Interface mutations in a minibinder against a bacterial GCN5-related N-acetyltransferase

The target was a bacterial GCN5-related N-acetyltransferase. Its site consisted of strands bearing hydrophobic side chains, bordered by loops and helices.

Target sequence: MNLFCHKDSNLEITGFMGIADNNLEMLFINPESRGKGIGKELLMYGIEQQKVKRVDVNEQNAQAVGFYKHMGFHIVNRSEFDGTGKPYPILHMELKC

Starting sequence of the 63-residue binder: LLEYRGPATDSDGVDATAVIRLESIAPTLFRLSVVATDKDGRESYMRMRVPESSDTSPSGTVI

Folding the sequences together gives this model.
Amino acid sequence: MNLFCHKDSNLEITGFMGIADNNLEMLFINPESRGKGIGKELLMYGIEQQKVKRVDVNEQNAQAVGFYKHMGFHIVNRSEFDGTGKPYPILHMELKC
Amino acid sequence: LLEYRGPATDSDGVDATAVIRLESIAPTLFRLSVVATDKDGRESYMRMRVPESSDTSPSGTVI
């Protein structure tokens, strides 16, 4: 997994992203830096420079699902259980060209 | 406590080594910590709280 960080001038990480094989594995934005387009900037870098095409997201995380839909991803499948076998459904999303 | 250590790149294209920690601080609440150290020894930090319903997997996604 390769990590990518967005930083401010105070050397604080404002967000970071993890990518493996064309999958976005993690995307976290510092709560104090939300609303500044950092998530969009990171994901666009992932799509354009790191060939991100897929993301898996907890169905219960409606904010993240809405963000990925806004960025051009669409739901292609659903798993009833997460990667640890817990009953948290996962939406499998792919970038639509 | 889960810990990941690996290579990272910052938004300026500078290579670093990142340590990511996910620590349970309550039954349904985790603390996410990131420390990235570049080749010049400069450290960058992030901390945030992550609810279990948002990400209950090591490969979860939260924004």

The binder's strands covered target Leu3, Ile13, Phe16 and Phe28, while its C-terminal tail reached target Leu27 and Phe67. All structures and binding outcomes described here were computed, not measured. Each step mutated the best design so far and was ranked against it.

Step 1 introduced Y45R, and the predicted change in binding was an increase. Tyrosine and arginine at this position in the binder's fourth strand made the same backbone hydrogen bond with target Ile13, so the contacts did not explain the gain. Y45R was carried forward.

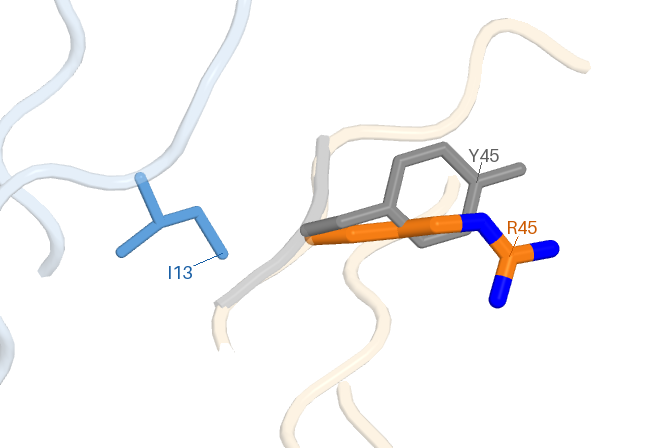
Y45R beside target Ile13, with the old side chain in gray, the new one in orange and the target in blue. These views use one predicted model apiece and draw its polar contacts as dashes; some don't hold up in repeat predictions, and the text doesn't count them.

With M46F in step 2, the binder ended up binding worse in the model. The fourth-strand methionine lay against target Ile13, Phe16, Phe28 and Asn30. Phenylalanine kept these partners and added Ile29, but binder Arg45 lost its backbone bond to target Ile13, and binder Ser44 lost contact with target Lys7. The rigid ring may have displaced its own strand. Met46 was retained.

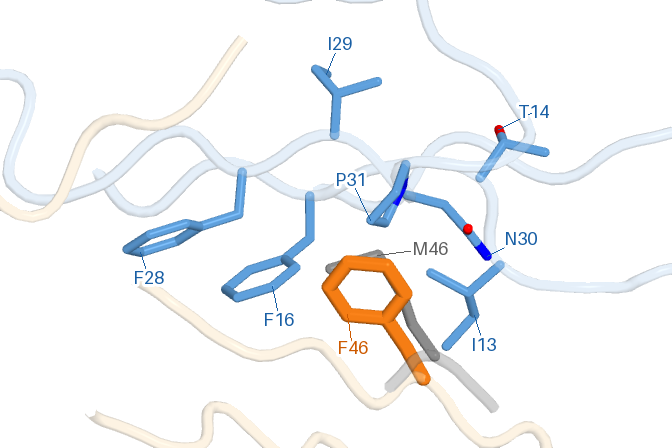
M46F among target Ile13, Phe16, Phe28, Ile29 and Asn30.

In step 3, A8M raised predicted affinity greatly. Alanine in the binder's first strand reached only target Leu3, whereas methionine also reached Phe4, Cys5 and Phe16. The long, flexible side chain probably filled hydrophobic space that alanine left empty, outweighing a lost backbone bond between binder Pro7 and target Leu3. A8M joined Y45R in the best design so far.

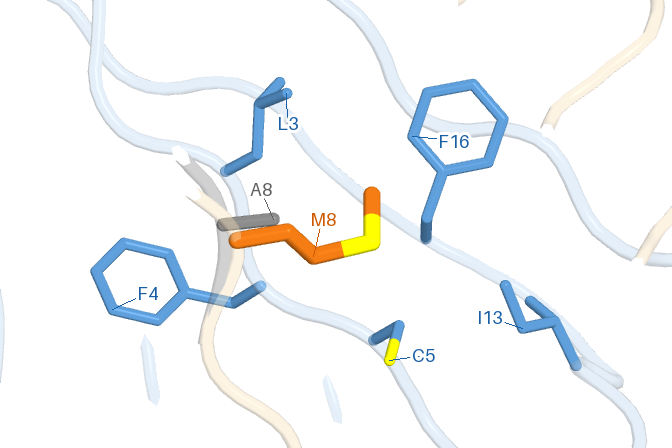
A8M with target Leu3, Phe4, Cys5, Ile13 and Phe16.

For the binder carrying A18Q, R45L and S59N in step 4, predicted association was strongly disfavored. Previously, binder Ala18 in the second strand had grazed target Leu3, Arg45 had hydrogen-bonded to target Glu12 and Ile13, and Ser59 in the tail had grazed target Glu25. The variant could not be placed reliably on the target, so no single mutation could be blamed. None was kept.

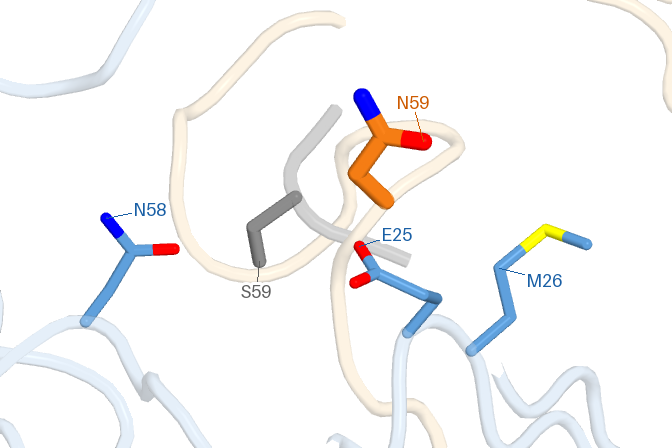
S59N near target Glu25, Met26 and Asn58.

In the Y4I variant of step 5, modelled recognition was about equal to that of the best design so far. The first-strand tyrosine rested on target Met1 and Leu3 and hydrogen-bonded to the Met1 backbone, while isoleucine only brushed Met1 and Met26. These contacts at the target's N-terminus apparently contributed little. Tyr4 stayed.

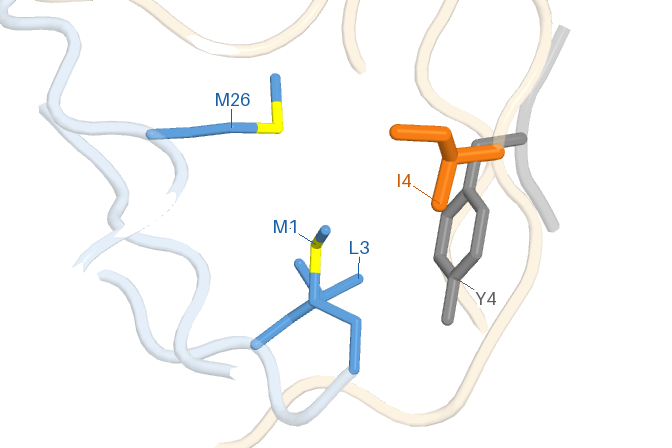
Y4I with target Met1, Leu3 and Met26.

The model suggested that L32R, S53Q and T56I, combined in step 6, hardly affected recognition. Arginine in the third strand covered target Phe16 and Phe28 as leucine had, plausibly through its aliphatic stem. In the binder's tail, Gln53 made only glancing contacts, much like serine, and Ile56 lost threonine's contact with target Tyr88. Binder Glu52 picked up Tyr88 and binder Val34 met target Ile13, perhaps in compensation. The set was not adopted.

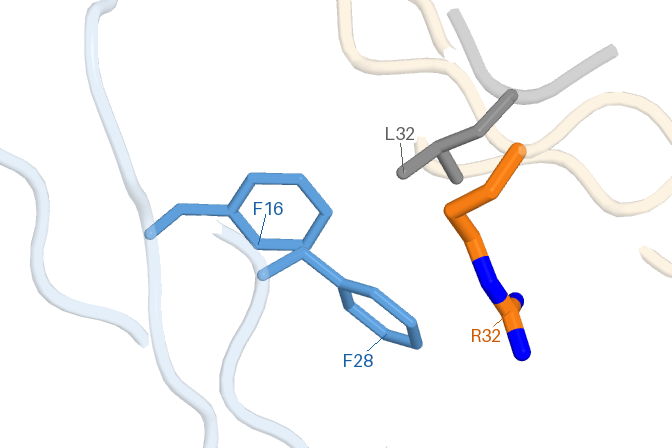
L32R beside target Phe16 and Phe28.

Step 7 introduced T56E, with essentially no predicted change in binding. Threonine had leaned on target Tyr88, and glutamate found no stable partner, which suggested that this tail contact was dispensable. Thr56 remained.

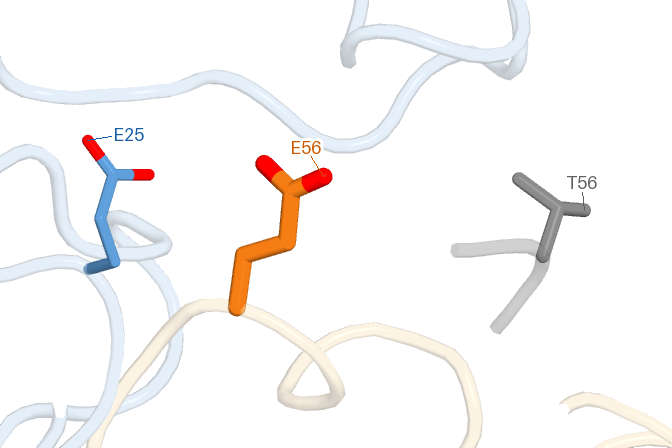
T56E near target Glu25, with the old binder laid onto the new pose.

With T9I in step 8, the binder was predicted to bind about as well as before. Both residues touched target Phe4 and formed backbone hydrogen bonds with Leu3 and Cys5, a strand pairing that either beta-branched side chain should suit. Binder Ser53 gained a backbone bond to target Asn58 without evident benefit. Thr9 was kept.

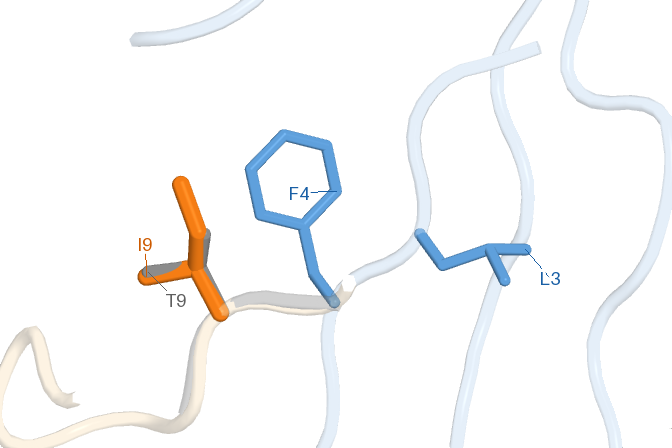
T9I beside target Leu3 and Phe4.

In step 9, S54N left predicted affinity about unchanged. Serine in the tail had skimmed target Gln60 and Tyr88, whereas asparagine settled against Asn61. Binder Glu52 gained packing and a hydrogen bond with target Tyr88, and binder Val34 met target Ile13. The added contacts brought no clear advantage, and Ser54 stayed.

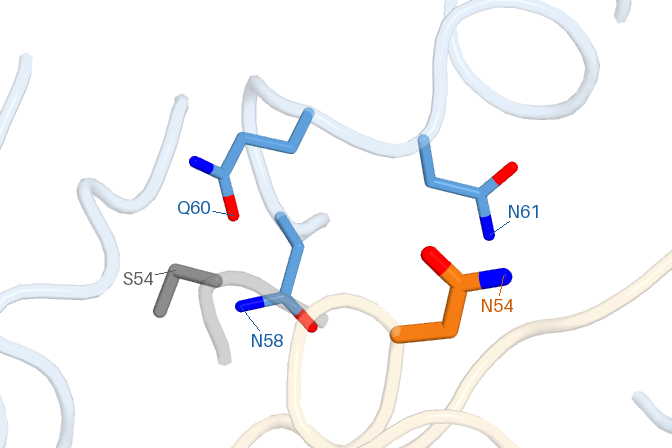
S54N with target Asn58, Gln60 and Asn61, the old binder superposed on the new pose.

For the binder carrying S54D in step 10, computed association was on par with the best design so far. Aspartate likewise traded serine's light contacts for target Asn61, and binder Glu52 engaged target Lys86 and Tyr88. However, binder Thr61 lost its contacts with target Asn61 and Tyr68, and binder Val62 lost its backbone bond to target Leu27. The tail seemed able to exchange one arrangement for another at little cost. S54D was set aside.

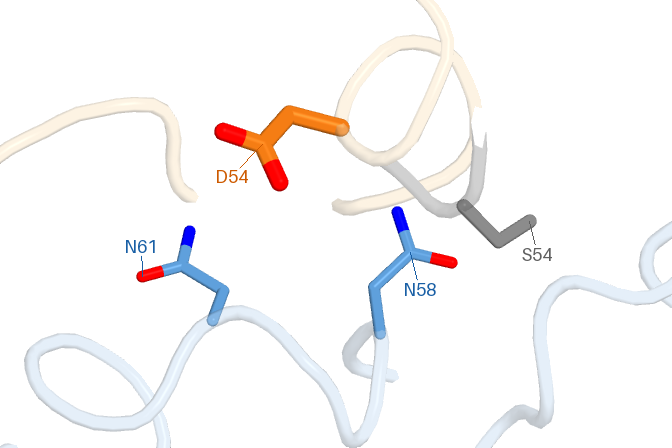
S54D with target Asn58 and Asn61, the old binder superposed on the new pose.

In the T56Y variant of step 11, predicted recognition roughly matched that of the best design so far. Tyrosine gave up target Tyr88 and only grazed Asn58. Together with the isoleucine and glutamate variants, this implied little side-chain preference at binder position 56, where threonine remained.

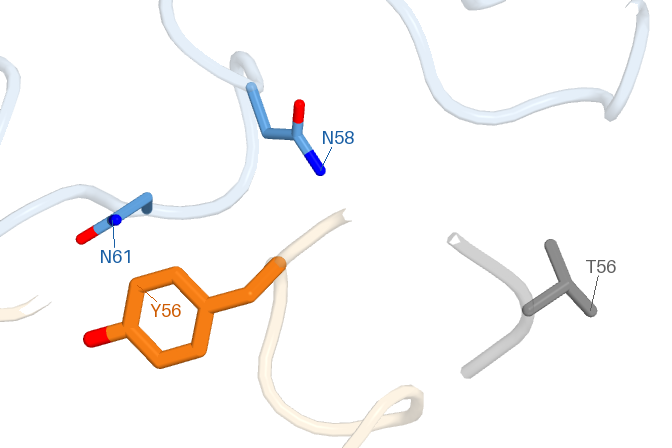
T56Y near target Asn58 and Asn61, with the old binder laid onto the new pose.

The model suggested that D10E, A18F and S54D, combined in step 12, severely hindered recognition. Binder Asp10 in the first strand had formed a salt bridge with target Lys7, while Ala18 and Ser54 had touched the target only lightly. No dependable complex emerged for the variant. Because S54D alone had been neutral, the likelier causes were a salt bridge disturbed by the longer glutamate or crowding at binder position 18, which had also been enlarged in step 4. Neither was tested alone, and the set was discarded.

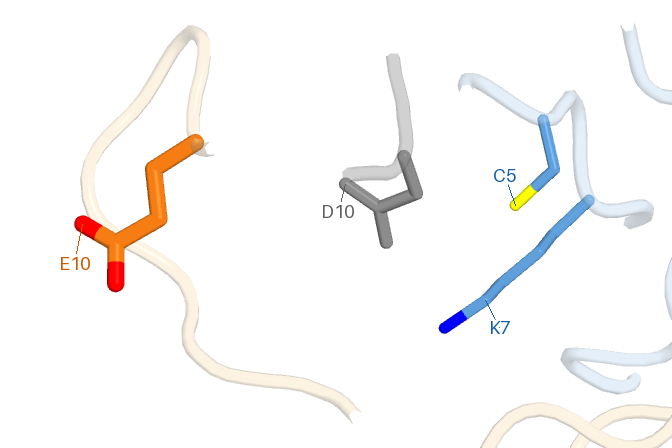
D10E beside target Cys5 and Lys7, with the variant laid onto the earlier design's pose.

In step 13, I63V kept expected affinity about the same. Valine at the binder's C-terminus preserved isoleucine's packing against target Leu27 and Phe67 and its backbone bond to Gln63, and also touched Ile29. A slightly smaller branched hydrophobic residue thus appeared sufficient, but Ile63 was retained.

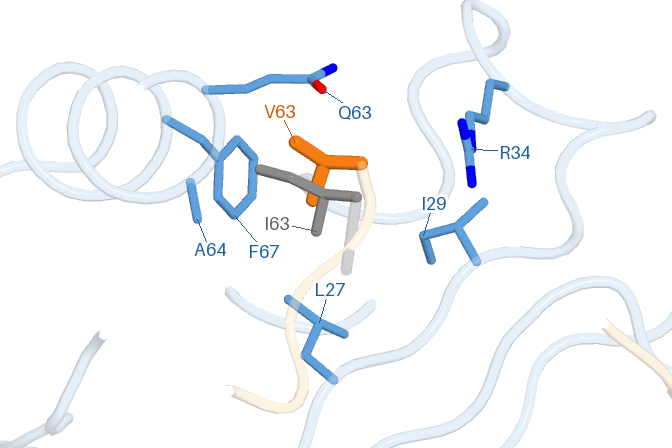
I63V among target Leu27, Ile29, Gln63 and Phe67.

Step 14 introduced L32W, A36M and D55V, and the predicted change in binding was a large decrease. In the binder's third strand, Trp32 added target Met26 to leucine's partners, Phe16 and Phe28, and Met36 reached target Cys5 and Lys7 where alanine had grazed Ile13. Tail position 55 had no lasting contact before or after. Meanwhile, binder Tyr4, Met8 and Met46 lost their packing against target Met1, Phe16 and Phe28, respectively. Added bulk in the sheet may have pried established contacts apart. The mutations were dropped.

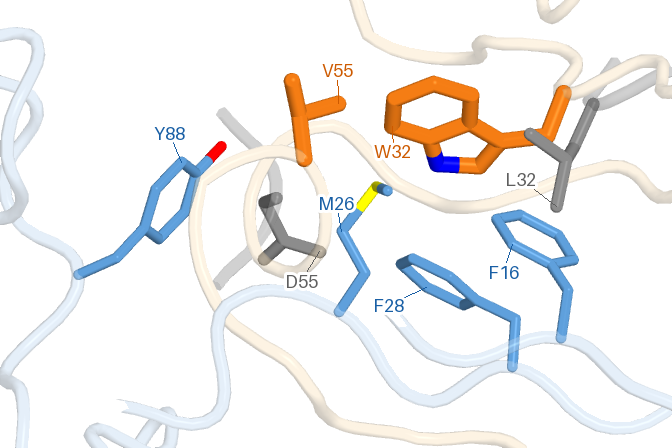
L32W and D55V with target Phe16, Met26, Phe28 and Tyr88.

With P7V, L32W and I63Q in step 15, the binder ended up binding far worse in the model. Valine in the first strand, like proline, only brushed target Leu3. Tryptophan kept target Phe28 but exchanged Phe16 for Met26, and the polar glutamine left target Leu27 and Phe67 to lie against Arg34 and Gln63. Binder Thr61 and Val62 lost the same contacts as in step 10, where the loss had been tolerated. Disrupted hydrophobic packing at binder position 32 or 63 was therefore a more plausible cause. None was kept.

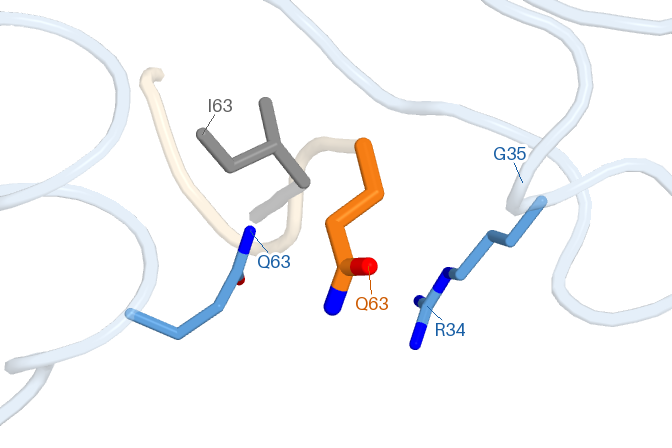
I63Q near target Arg34, Gly35 and Gln63, with the old binder laid onto the new pose.

In step 16, S11L, D55L and S59F together raised predicted affinity. Leu11, in the loop after the binder's first strand, kept serine's backbone bond to target Cys5 and reached the helical residues Glu41, Leu42 and Tyr45. Binder Leu55 made a backbone bond to target Asn58, where aspartate had lacked a partner. Binder Phe59 replaced a glancing contact at target Glu25 with packing against Met26 and Phe28, and binder Glu52 engaged target Lys86 and Tyr88. Burial of more nonpolar surface probably helped, although individual contributions were not separated. All three were carried forward.

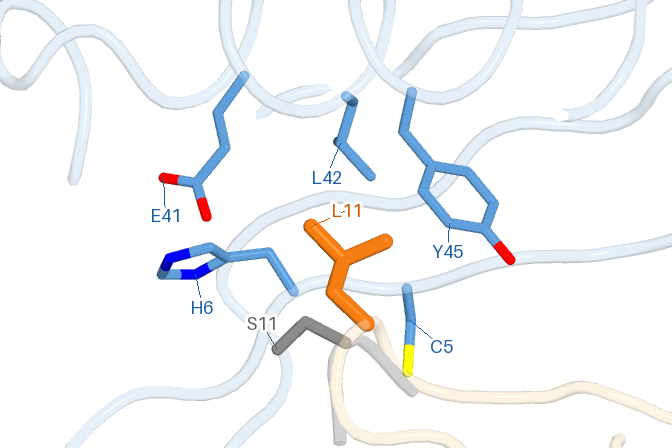
S11L with target Cys5, His6, Glu41, Leu42 and Tyr45.

The best design overall carried A8M, S11L, Y45R, D55L and S59F. Its interface was modelled with confidence, and it ranked far above the start in predicted binding.

Final sequence: LLEYRGPMTDLDGVDATAVIRLESIAPTLFRLSVVATDKDGRESRMRMRVPESSLTSPFGTVI

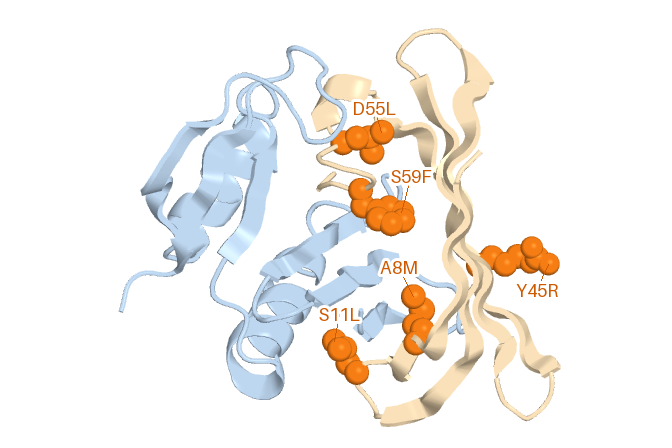
The final complex, with the target in pale blue, the binder in pale orange and side chains that differ from the start as orange spheres.

The predictions favored a binder that covered target Leu3, Ile13, Phe16 and Phe28 with nonaromatic hydrophobic side chains: Met8, the largest gain from a single mutation, alongside Ile20, Leu32, Val34, Met46 and Met48. Backbone pairing through binder positions 9, 11 and 45 and the salt bridge from Asp10 to target Lys7 framed this core, with arginine preferred to tyrosine at 45. Binder Leu11, Leu55 and Phe59 were favored as a group, and isoleucine or valine at 63 suited target Leu27 and Phe67. Binder positions 4, 9, 54 and 56 tolerated the replacements tried. The predictions argued against phenylalanine at 46 and, less certainly because these appeared only in combinations, against tryptophan at 32, large residues at 18 and glutamine at 63.